Antibody variants against a phage head-tail adapter protein

The target is a phage head-tail adapter protein from Lactobacillaceae: MKTTYKRPTTSSGDLRTPIAFYRMTENEGIEPGEMLTEPLFECLSQAYAPSNKDNAILETHGVKRGVTVKIRDTRGGFFPKNNDGAVIDDYRYQNVHGENIVWNVVDVRPDFEDDRFIVVVLGESE

Our starting antibody Fv, numbered sequentially along each chain, is: VH: QITLKESGPTLVKPTQTLTLTCTVSGFSLTDNIVHWIRQPPGKALEWLGVIYYTGRKSYNAAFMSRLTITKDNSKNQVVLTMNNMDPVDTATYYCARDDEDTETLAYWGQGTLVTVSS VL: DIQMTQSPSSLSASVGDRVTITCKASQDISDFLAWYQQKPGKAPKLLIYDADSLHTGVPDRFSGSGYGTDFTFTISSLQPEDIATYFCQQYLNFSATFGQGTKLEIK

Structure prediction before any mutation:
């Protein structure tokens, strides 16, 4: 029964871009978050340009630049929450000073083609 | 052909600093990450840490106060430094890389046994 | 941290026997589990990934199954060269958590 083939559209080997998620230390105040201490979760991801749907979600939140990532679904472990921070370990996602851009989690949804994965829409901080 | 090879001292005295070098071939450190893992004699594997493409690092919390991982992309070298060695740190030290197809640790160095004793 | 609990810790069997080793995860890890073989004095060798997929060049007497938290590794007909310690590993995240290992000996 479990051997009936339902091919996933994403294999494990497609996830090669490291990502780390952080909880912001700021509660509800104006104080900038102390995000950089301990990551909540670190894994491999597939990072790609936001779809038209993702860009519409970003725009609804007032964010013009974003990136979409696919990660393994933890199924009850860590789950990215709105406004969690994220750092993608790739120089395509660094600022001009060689520092990693800090992204905010804007949306999280299941991967409808492969339920072992979730899709996380990330927006530029600010 | 993808290879990793650990090199460094095989005997270290207590309180000294261990420095091990992982020399890699057949892949680039600018687009692959490298892990350090150790195995005390007769015991389970212990993950020590990882160094990412950009040089960012993540360490096992149990070791992070005395562990440093660095790399030199042009020399194909990843370096493990562990301070304040103790006899309980006697282990075989491995560097390893994920497999591009499976994302599991399919490529391992041969390992180097480091003995910590007077 | 995701903990992997492996059993038994040691196992003795005869050539030709079917051998079964289990691994249990402290949380659901889907099928993101690997099995490794480690012969004395050697680095671990990947046998199985994604719980049930054979790595290239691995004999088909080795197999794996499971999903979620409970996983099984099987050698269908034990051979003398299969004397080794076997480890499971989860790779849902980077913690690279390994089971304690099962030492397999020939009677």

Every structure and outcome here is computed rather than measured, with binding predicted from how a model scores the interface.

In the first trial, we make light D28->N and light D31->N, and computed binding goes down sharply. Originally, light D28 rests against target R75, and light D31 forms a salt bridge with target R116. With the amides, the antibody cannot be placed reliably. Asparagine keeps the size of aspartate but drops its charge, so these arginines probably favor an acidic partner at one or both positions.

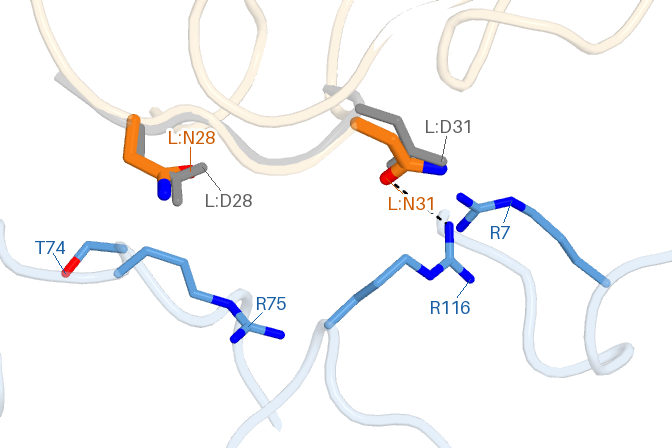
Light D28->N and D31->N near target R7, T74, R75 and R116, with old side chains gray, new ones orange and target residues blue. In every panel, a dashed line is a polar contact in that particular model; the text counts only contacts that most of the models share.

Back on the starting design, light F32->Q is expected to reduce affinity greatly. The phenylalanine lies against target R72, whereas the glutamine variant has no dependable binding geometry. An aromatic ring offers arginine a broad, flat surface, which a flexible amide presumably cannot replace.

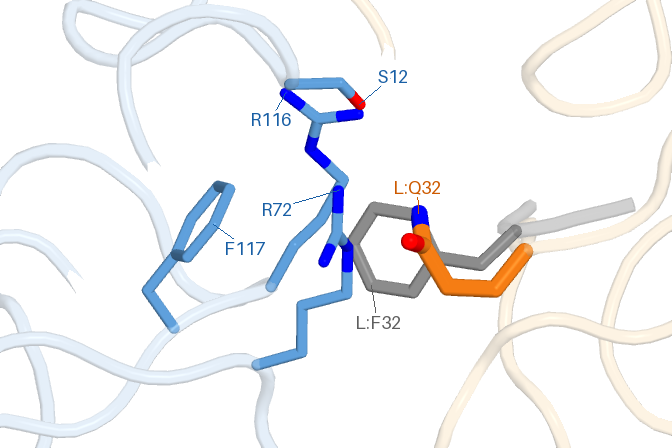
Light F32->Q, laid onto the earlier design's pose, with target S12, R72, R116 and F117.

Next come heavy T54->G and heavy E103->F, and the modelled interaction gets far weaker. Heavy T54 hydrogen bonds to target D89 through both backbone and side chain, while heavy E103 pairs with target R72 and bonds to the backbone of target L15. Losing the hydroxyl or the charge could matter, but we have no trustworthy structure of the variant and cannot divide the blame.

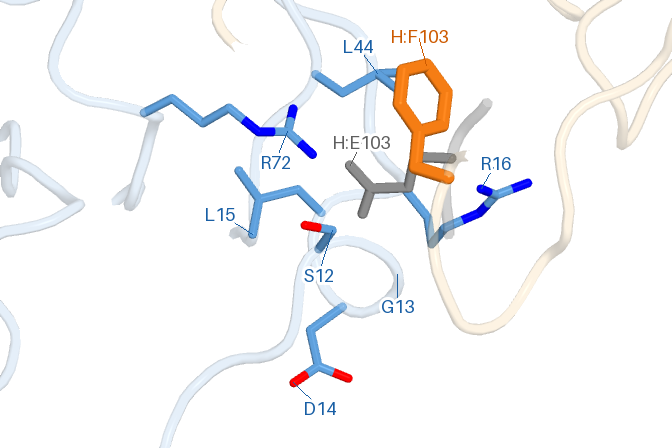
Heavy E103->F among target S12, L15, R16, L44 and R72.

With heavy E100->Y and light F94->M, computed binding goes up. The tyrosine sits against target R16, as the glutamate did. The methionine gives up target P18 but preserves the backbone hydrogen bond to target E42 and the packing along that strand through L44. Elsewhere, light D28 gains a salt bridge to target R75, and target R16 loses both its hydrogen bond to heavy N32 and its closeness to the like-charged heavy R97. Less repulsion may help, though neither mutation is tested alone. Both go forward as the current lead.

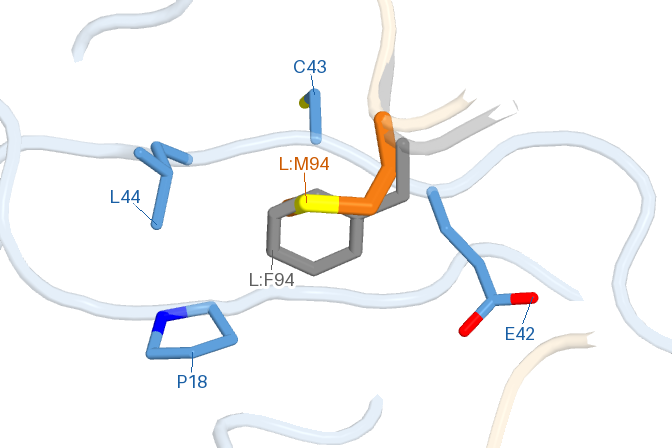
Light F94->M beside target P18, E42, C43 and L44.

Adding light D31->K and light D50->N gives a design that is inferior by the score. In the current lead, light D31 makes salt bridges with target K2, R7 and R116. Lysine only grazes R116, although light N50 picks up a hydrogen bond to it. As in the first trial, removing acids near this basic patch looks costly, and we keep both aspartates.

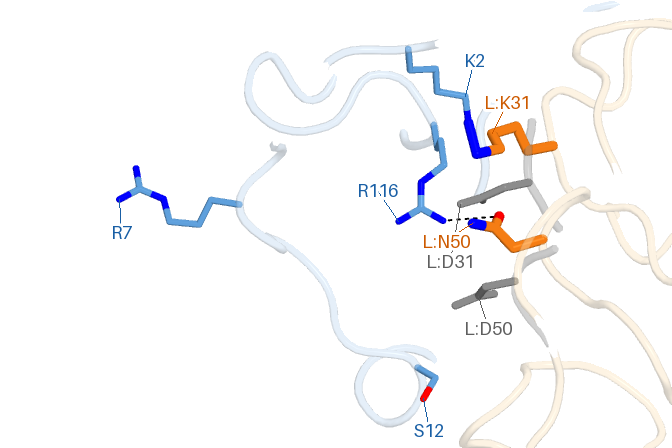
Light D31->K and D50->N with target K2, R7, S12 and R116.

Heavy Y53->K leaves computed binding about level. In this CDR-H2 position, lysine retains the hydrogen bond to the backbone of target R16, the contact with P18 and the backbone bonds to D89 and Y91. Packing against R16 goes, but the ring appears dispensable. The current lead stands.

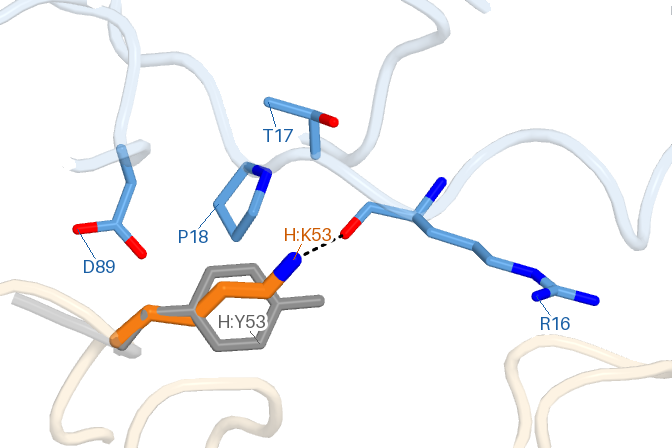
Heavy Y53->K next to target R16, T17, P18 and D89.

Now we try heavy D98->L in CDR-H3, and the modelled interaction gets stronger. A salt bridge with target R16 gives way to packing against target L44, and heavy I33 comes into contact with target P18. A few contacts elsewhere disappear, including the bridge from light D28 to target R75. Burying a charge means stripping away its water, so a nonpolar contact may be the better bargain here. The leucine joins the current lead.

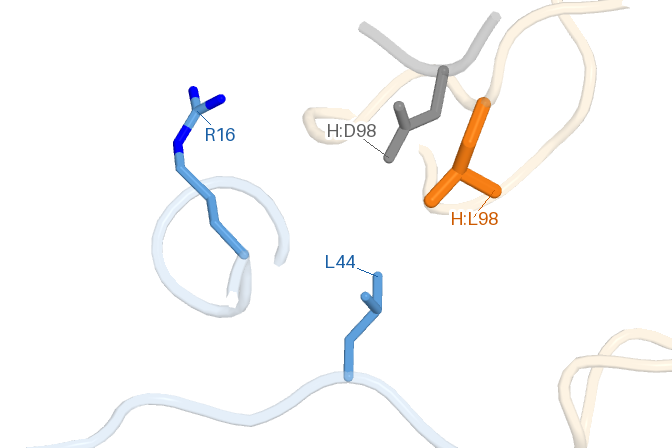
Heavy D98->L with target R16 and L44.

On this new background, heavy Y53->K is expected to leave affinity essentially unchanged. Lysine still reaches the backbone of target R16 and touches P18, but this time the backbone bonds to target D89 and Y91 are lost. The contacts do not explain why that costs so little. We stay with tyrosine.

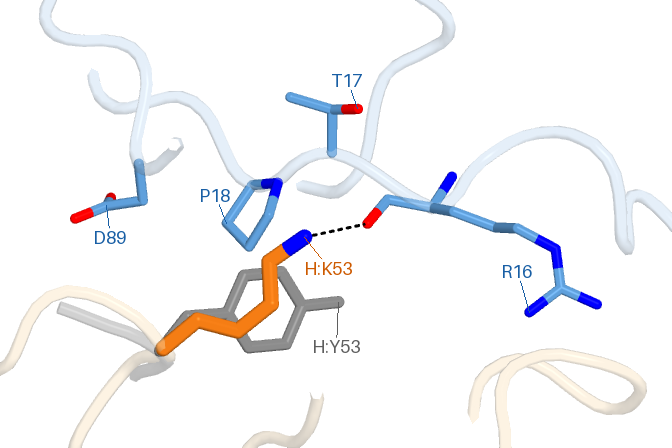
Heavy Y53->K in the heavy L98 background, with target R16, T17, P18 and D89.

The combination of heavy R56->L and light M94->K is far inferior by the score. Heavy R56 forms salt bridges with target E42 and D89, whereas leucine merely leans on D89. At light 94, lysine still touches target E42 but loses the backbone bond and the packing with C43 and L44. Either the missing charge pairing or the loosened hold on the strand could account for the drop.

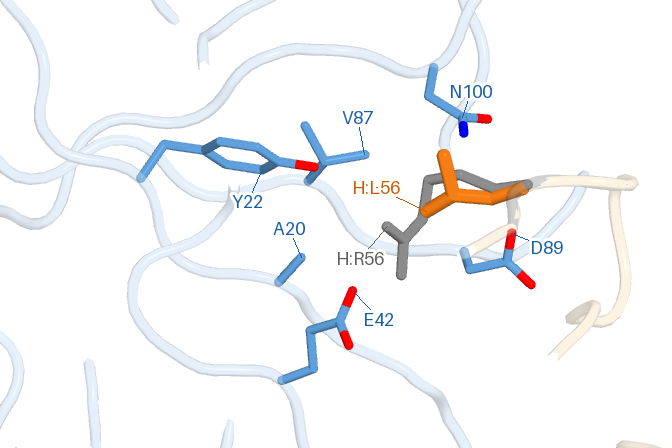
Heavy R56->L among target A20, Y22, E42, V87 and D89.

When we make heavy T54->R, computed binding goes down. Arginine keeps the packing along target D89, D90 and Y91, and even adds a salt bridge to D89. However, the threonine's hydrogen bonds to D89 vanish, as does the backbone bond from neighboring heavy Y53. This target loop seems to value a short, well-placed hydroxyl above a complementary charge.

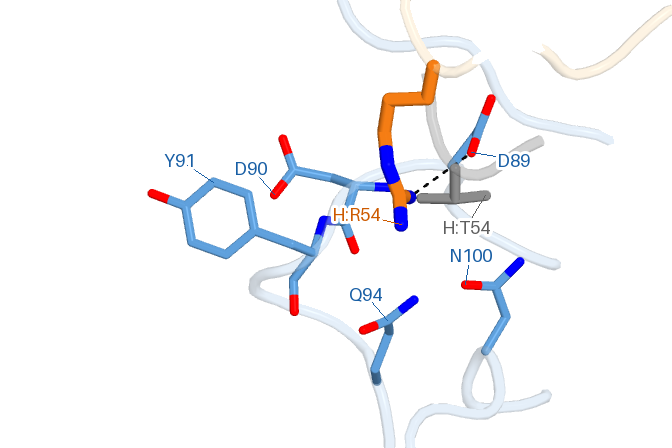
Heavy T54->R near target D89, D90, Y91, Q94 and N100.

Heavy T54->I together with light S30->Y is expected to reduce affinity. Isoleucine is branched like threonine but lacks its hydroxyl, and it retains only packing against target D89. Light S30 hardly reaches target R75, while the tyrosine hydrogen bonds to R75 and the backbone of target D73, as light Y67 loses its own bond to R75. The previous trial points to heavy 54 as the likely problem, though we cannot be sure. Neither mutation is kept.

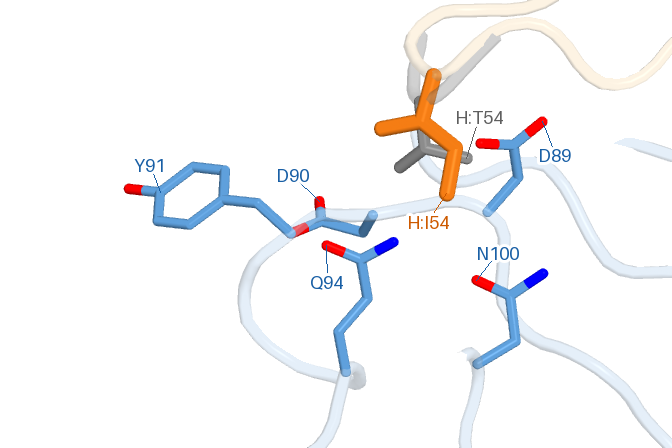
Heavy T54->I near target D89, D90, Y91, Q94 and N100.

We turn to heavy T30->W and light S95->R, a pair expected to enhance affinity. The threonine only brushes target Y91, and the tryptophan settles against it. The serine has no stable partner, and the arginine reaches target E38 and E42 to form salt bridges. Light Y67 loses its bond to target R75, but both larger side chains plausibly put idle positions to use. Without knowing their separate shares, we carry both into the current lead.

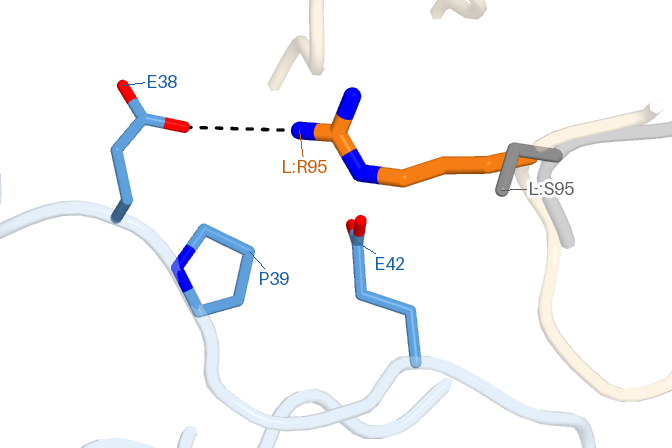
Light S95->R with target E38, P39 and E42.

With heavy D101->K and light R95->K, the modelled interaction stays much the same. Heavy 101 loses its backbone hydrogen bond to target S12, and light 95 trades its salt bridges for a glancing contact with target E42. New packing, of heavy R56 with target V87 and heavy E103 with target L44, may compensate, but the contacts offer no clear explanation. We keep the current lead, and should be wary of giving light R95 too much credit.

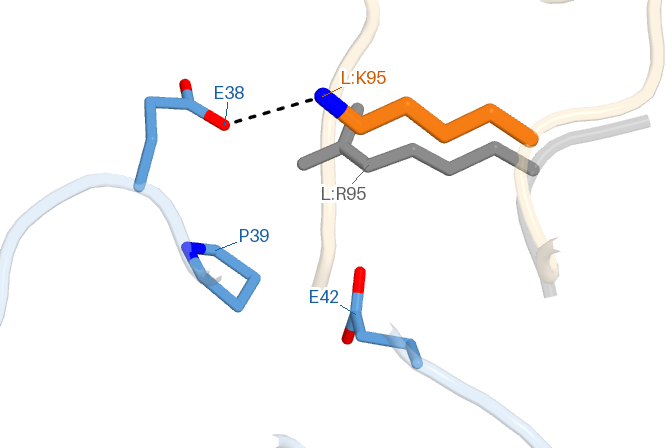
Light R95->K with target E38, P39 and E42.

Heavy E103->D sends computed binding down steeply. Like glutamate, aspartate forms a salt bridge with target R72, and it also lies against target S12. Yet light D31 loses its own bridge to R72, and heavy Y53 and T54 lose their backbone bonds to target D89. Perhaps the shorter side chain can reach its partner only by shifting the rest of the interface.

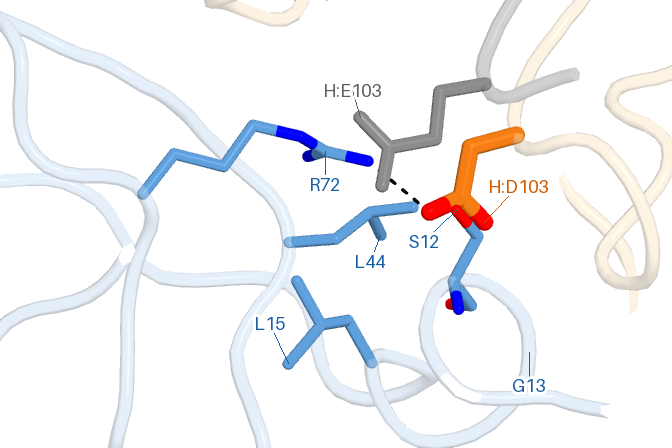
Heavy E103->D among target S12, G13, L15, L44 and R72.

The best design overall therefore carries heavy T30->W, D98->L and E100->Y, with light F94->M and S95->R. It is far superior to the start by the score, and its interface is predicted with confidence. Its sequence is: VH: QITLKESGPTLVKPTQTLTLTCTVSGFSLWDNIVHWIRQPPGKALEWLGVIYYTGRKSYNAAFMSRLTITKDNSKNQVVLTMNNMDPVDTATYYCARLDYDTETLAYWGQGTLVTVSS VL: DIQMTQSPSSLSASVGDRVTITCKASQDISDFLAWYQQKPGKAPKLLIYDADSLHTGVPDRFSGSGYGTDFTFTISSLQPEDIATYFCQQYLNMRATFGQGTKLEIK

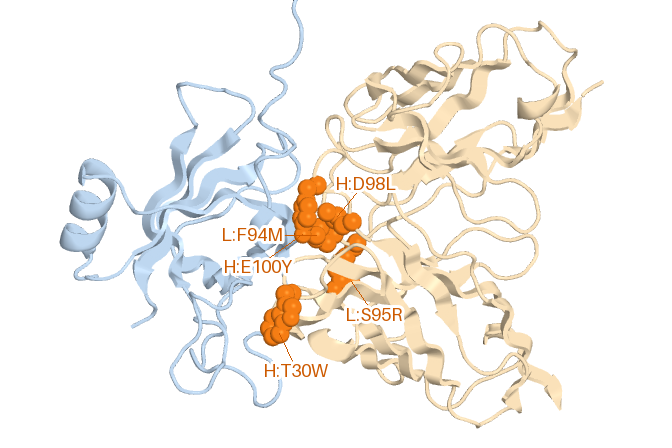
The whole final complex, with the target pale blue, the antibody pale orange and side chains that differ from the start as orange spheres.

So what does this target want from a binder? Around target R72, the predictions favor acids and an aromatic ring: the full reach of glutamate at heavy 103, aspartates at light 31 and 50, and phenylalanine at light 32. Around target D89 and E42, they favor a small hydrogen-bonding threonine at heavy 54 and arginine at heavy 56. They also favor leucine over aspartate at heavy 98, near target L44, and a nonpolar residue at light 94 whose backbone can pair with target E42.

Aromatics at heavy 30 and 100, facing target Y91 and R16, and arginine at light 95 look useful too. Their support comes only from paired mutations, as does that for heavy 56 and light 31, 50 and 94. Heavy 53 accepts either tyrosine or lysine. The predictions argue against stripping acids or the ring from CDR-L1, shortening heavy 103, and adding a salt bridge at the expense of the hydrogen bonds to target D89.